The target is a DUF493 domain-containing protein from a Gammaproteobacteria bacterium: MEDNETLMTFPCDFSIKAIGKSSDTIETTVLNIIRHHAERAKTSATQASSGGKYTSITVTFQATSQQQLDKIYQQLGQEPDIHYVL

The starting design is a 68-residue helical minibinder: SPATYAIRRLLRLFEQGNAPEYLSKVADEEAYKELIKDIKNVLAGKDEKLLKKILKKIRKERKKFKAQ

Every structure and outcome here comes from a computer prediction, with no laboratory measurement behind it.

The binder's first helix lays P2, Y5, A6 and R9 against a patch that includes target M8, F14, Y73 and L86. In its second helix, K25 hydrogen-bonds to the backbone of target G77, E79 and I82. Binder D28 and E30 meet target K53 and Y54, while E34, L35 and D38 of the third helix gather around target Y84. Each mutant is compared with the parent sequence, the best design up to that point.

Q: What does D47->N do in a binder loop?

A: It is predicted to strengthen binding. Neither residue holds a steady contact with the target, so direct contacts do not explain the gain. Elsewhere, binder Y5 gains a hydrogen bond to target D70, and binder E34 gains one to the backbone of target S50. Removing a negative charge may act indirectly. N47 joins the parent sequence.

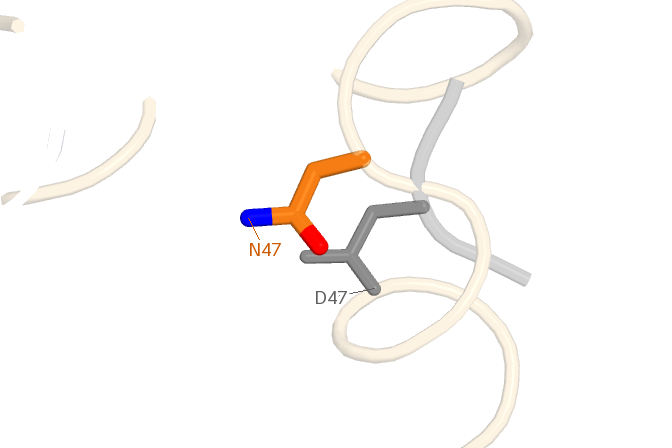
Binder D47->N, with the old side chain gray and the new one orange; target residues, blue in these close-ups, are too distant to appear. In every panel, a dashed line is a polar contact in that particular model; the text counts only contacts that most of the models share.

Q: How does L35->F fare in the third helix?

A: The mutant comes out behind in the prediction. Like leucine, phenylalanine rests against target Y84 and hydrogen-bonds to it through the backbone. The ring finds no new partner, and these unchanged contacts leave the loss unexplained. L35 stays.

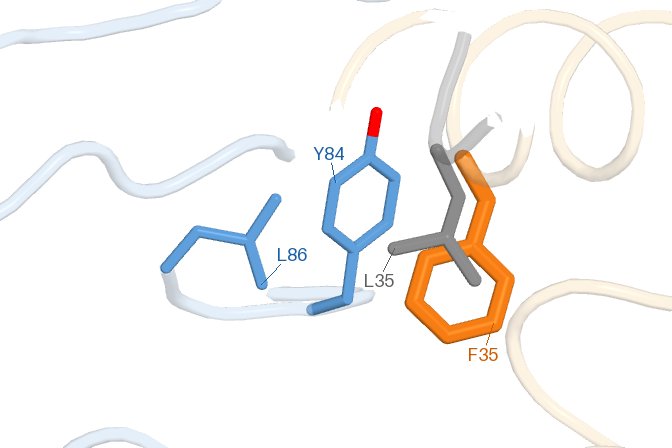
Binder L35->F beside target Y84 and L86.

Q: What follows from E34->G, one position earlier?

A: It is predicted to destabilize the complex severely, and the binder can no longer be placed reliably. The glutamate lies against target S49 and Y84 and hydrogen-bonds to the backbone of S50. Glycine offers no side chain and tends to loosen helices, either of which could matter. E34 is kept.

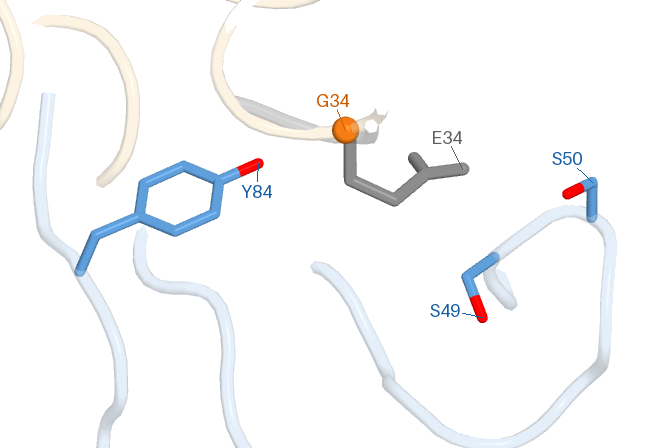
Binder E34->G, overlaid on the parent's pose, with target S49, S50 and Y84.

Q: And E30->F, near the start of that helix?

A: This mutant underperforms in silico. Glutamate hydrogen-bonds to target S49 and to the backbone of G51, G52 and K53. Phenylalanine still touches target S49 and Y54 but cannot make those bonds, and the salt bridge from binder D28 to target K53 also disappears. This target loop seems to prefer a polar partner, so E30 remains.

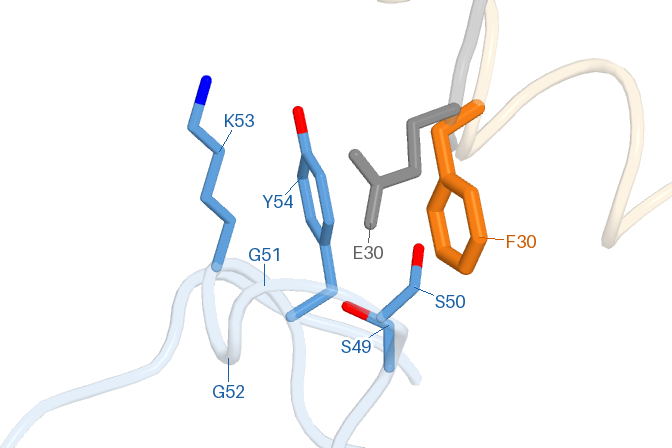
Binder E30->F against the target stretch from S49 to Y54.

Q: What is the effect of A6->V in the first helix?

A: It is predicted to be harmless, with no clear benefit. Alanine touches target L86, and valine reaches F14 as well. There appears to be room for a slightly larger nonpolar group, but the parent sequence keeps alanine.

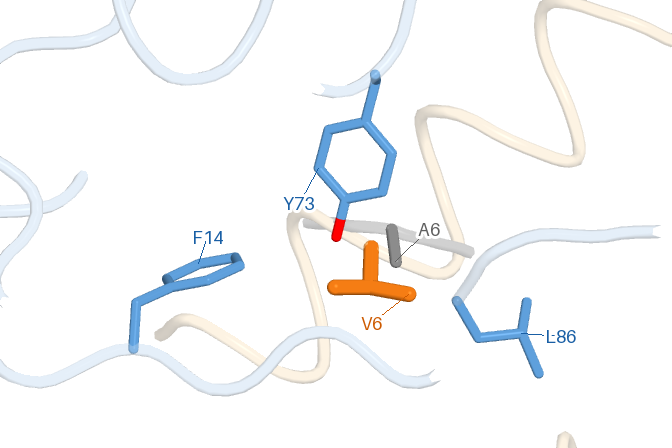
Binder A6->V among target F14, Y73 and L86.

Q: What about R9->I, a turn further along?

A: The replacement is predicted to be very harmful, leaving no trustworthy docked arrangement. Arginine lies against the ring of target Y73, a good partner for a long, positively charged side chain. Short, branched isoleucine probably cannot reproduce that contact. R9 stays.

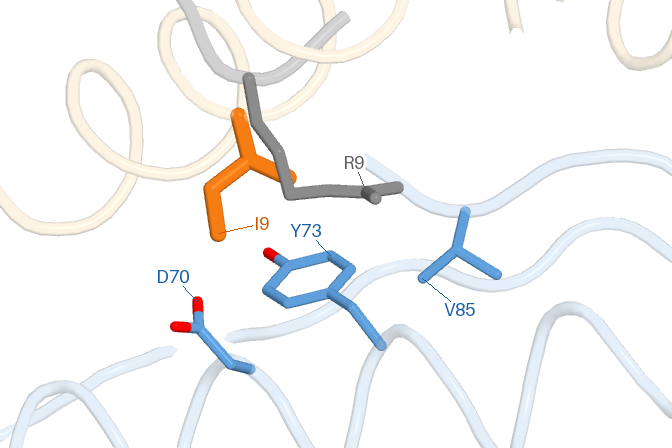
Binder R9->I near target D70, Y73 and V85.

Q: How does A6->L compare with the parent sequence?

A: It falls far behind in the prediction. Leucine touches target F14, Y73 and L86, where the parent's alanine touches only L86, so lost contact is not the explanation. Since valine is tolerated, leucine may be too long for the space beneath this helix. It is dropped.

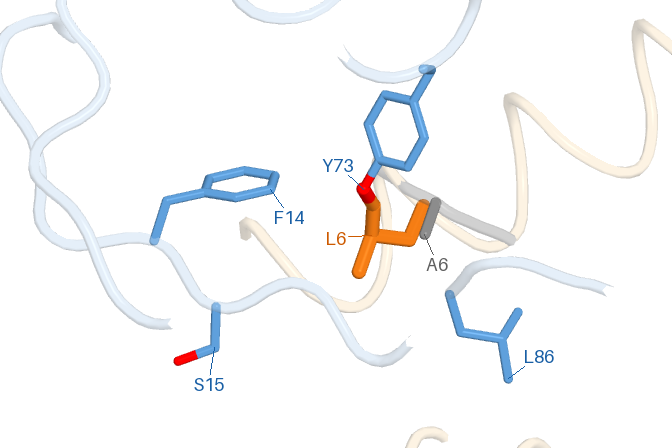
Binder A6->L with target F14, S15, Y73 and L86.

Q: What happens with L35->Y?

A: Predicted binding weakens. Tyrosine preserves leucine's packing and backbone hydrogen bond with target Y84, but its hydroxyl gains no partner. Binder E30 and E34 lose hydrogen bonds to the backbone of target G52 and S50, respectively, suggesting that the ring nudges the helix. Leucine is retained.

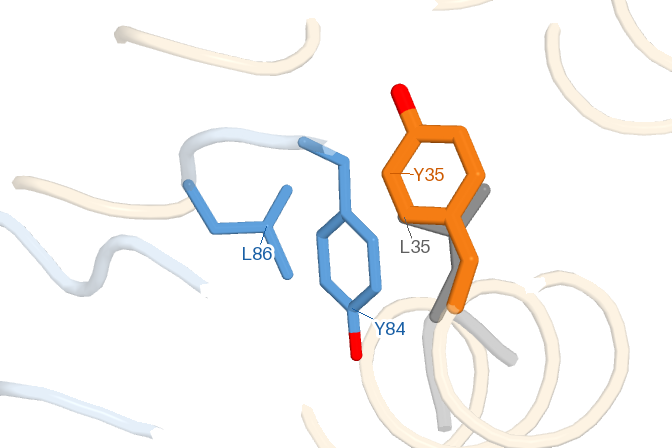
Binder L35->Y next to target Y84 and L86.

Q: What does L10->Y do in the first helix?

A: It is predicted to destabilize the complex. Leucine only grazes target L86, whereas tyrosine presses against V85 and L86 and hydrogen-bonds to the V85 backbone. However, binder K25 loses hydrogen bonds to target G77 and H83, and binder V26 leaves target Y84. The local gain seems to come at the second helix's expense, and L10 stays.

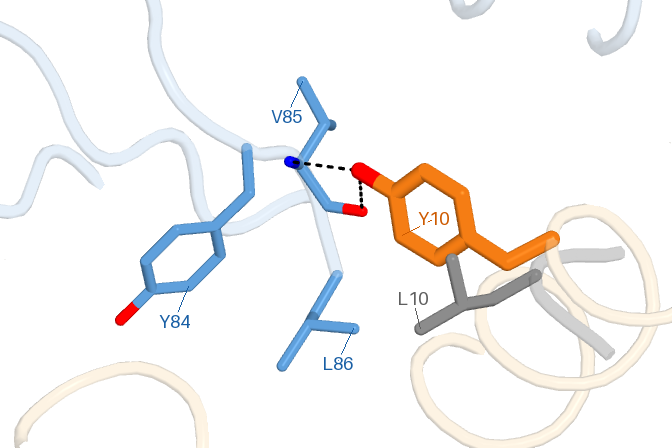
Binder L10->Y alongside target Y84, V85 and L86.

Q: How does D28->E fare in the loop before the third helix?

A: The mutant underperforms in silico. Both acids form a salt bridge with target K53 and a hydrogen bond to Y54, but only aspartate also nestles against Y54. The extra methylene may spoil that close fit. D28 is kept.

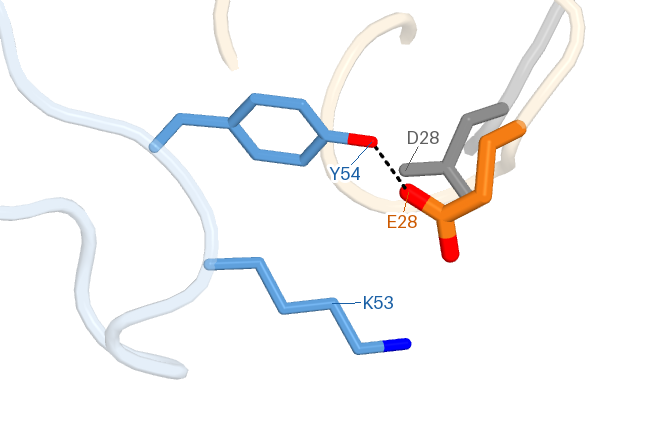
Binder D28->E facing target K53 and Y54.

Q: What comes of E34->M?

A: The prediction is about level. Methionine gives up the hydrogen bond to target S50 and side-chain contact with Y84, but spreads over I19, Q47, A48, S49 and S56 and keeps the backbone bond to Y84. Binder D38 loses its salt bridge with target K17. Gains and losses apparently balance, suggesting that a long side chain matters more here than charge. The parent keeps glutamate.

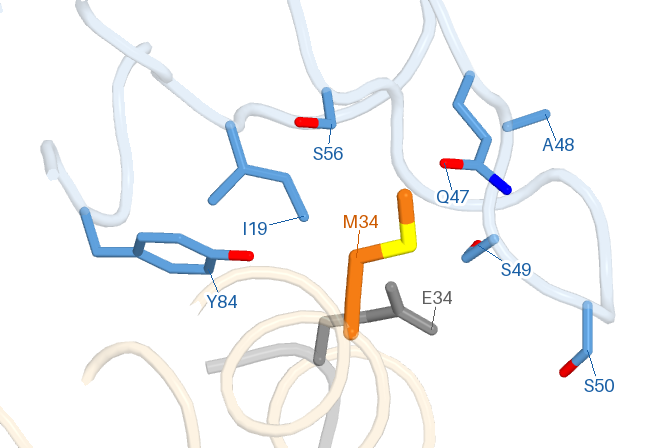
Binder E34->M with target I19, Q47, A48, S49, S50, S56 and Y84.

Q: What does A31->I do in the third helix?

A: It is predicted to stabilize the complex. Alanine touches only target Y54, while isoleucine reaches Y54, H83 and Y84, plausibly filling a hollow among their rings. Target Y54 also trades its hydrogen bond and packing with binder D28 for the same contacts with binder E34, and binder E30 loses its bond to target S49. I31 is carried forward with N47.

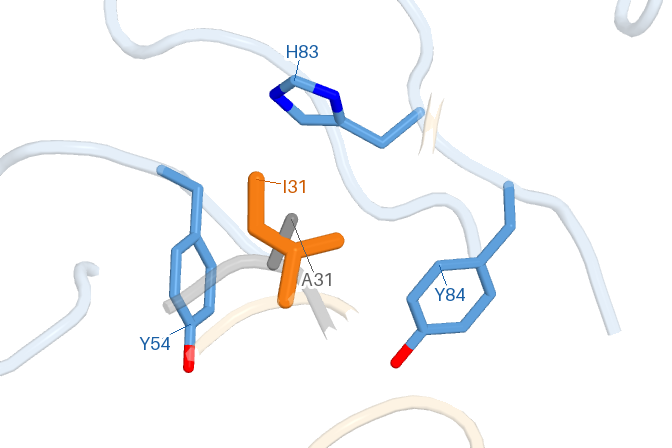
Binder A31->I among target Y54, H83 and Y84.

Q: With I31 in place, how does L35->F fare?

A: This time the predicted effect is neutral. Phenylalanine again matches leucine's packing and backbone hydrogen bond with target Y84, and nothing changes elsewhere. Its earlier cost may depend on the neighbouring residues, although the contacts do not show how. L35 remains.

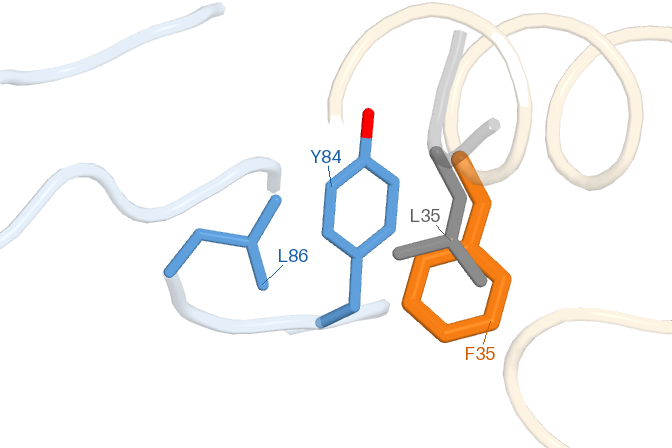
Binder L35->F in the I31 background, with target Y84 and L86.

Q: And L35->H?

A: It is predicted to weaken binding drastically, and no dependable pose emerges. Leucine gives target Y84 a nonpolar surface to rest on. Because phenylalanine is tolerated in this same parent, histidine's polarity is a likelier problem than its ring. The replacement is discarded.

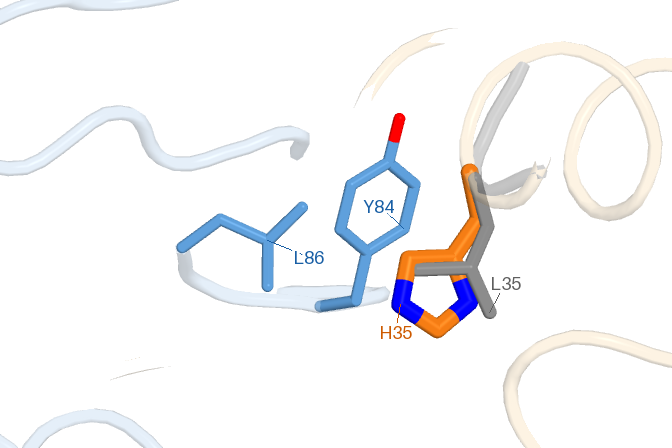
Binder L35->H, overlaid on the parent's pose, near target Y84 and L86.

Q: What about L35->I?

A: It comes out far behind in the prediction. Isoleucine still touches target Y84, but the backbone hydrogen bond is gone, as are the bonds from binder K25 to target G77, I82 and H83. Isoleucine is leucine's isomer, so branching next to the backbone, which may shift the helix, is a likelier cause than size. Leucine stays.

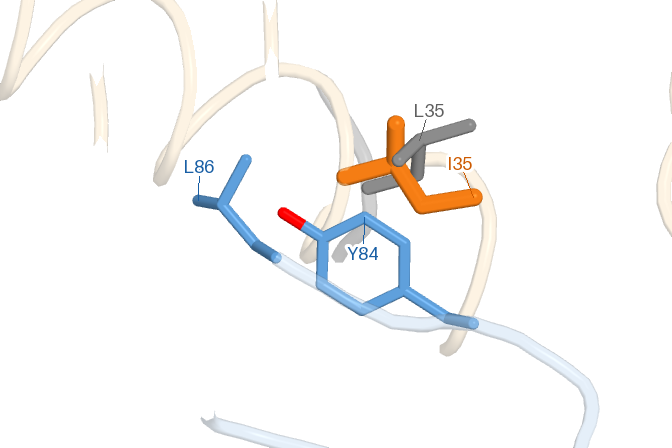
Binder L35->I beside target Y84 and L86.

Q: What is the effect of V42->K, further down the third helix?

A: The mutant outperforms its parent in silico. Valine has no lasting target contact, whereas lysine's long chain reaches target L86. Binder E34 also gains a salt bridge with target K17. L86 ends the target chain, so attraction to its terminal carboxylate might help, though only packing is seen there. K42 is adopted.

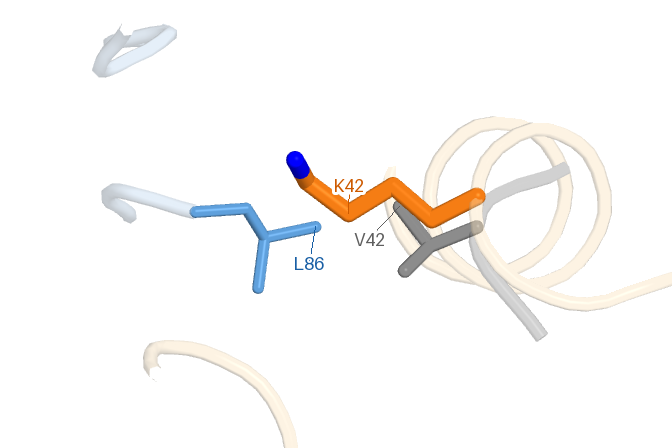
Binder V42->K with target L86.

The best design overall carries A31->I + V42->K + D47->N. It comes out far ahead of the start in the prediction, with a confidently modelled interface: SPATYAIRRLLRLFEQGNAPEYLSKVADEEIYKELIKDIKNKLAGKNEKLLKKILKKIRKERKKFKAQ

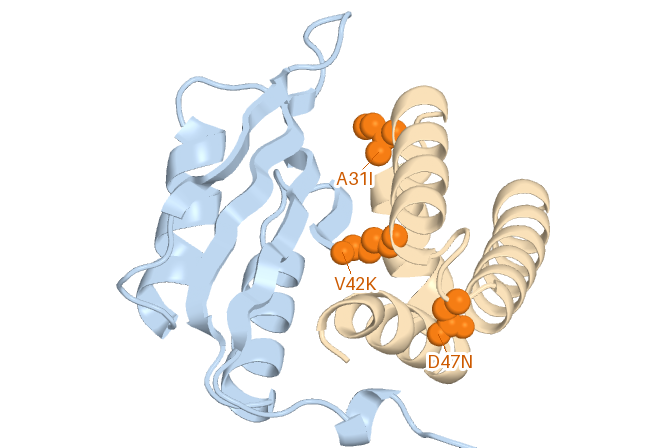
The final complex, with the target pale blue, the binder pale orange and the side chains that differ from the start as orange spheres.

The predictions favor a binder that surrounds target Y84. That means isoleucine at binder position 31 to span target Y54, H83 and Y84, and leucine at 35, where phenylalanine is at best neutral and tyrosine, histidine and isoleucine all do worse. Position 34 suits a long side chain, glutamate or methionine, rather than glycine. In the final model, binder E34 and D38 both pair with target K17, and the lysine at 42 reaches target L86.

At the target's S49 to Y54 stretch, the predictions prefer aspartate to glutamate at binder position 28, and glutamate to phenylalanine at 30. Along the first helix, binder Y5 covers the target's M8, F14 and Y73 patch, position 6 should stay as small as alanine or valine, and position 9 favors arginine, which ends up against target Y73 and paired with D70. Asparagine is favored over aspartate at binder position 47, for reasons the contacts leave open. Avoid added bulk or branching that disturbs binder K25's hydrogen bonds to the target, since new contacts in one place can accompany a worse prediction overall.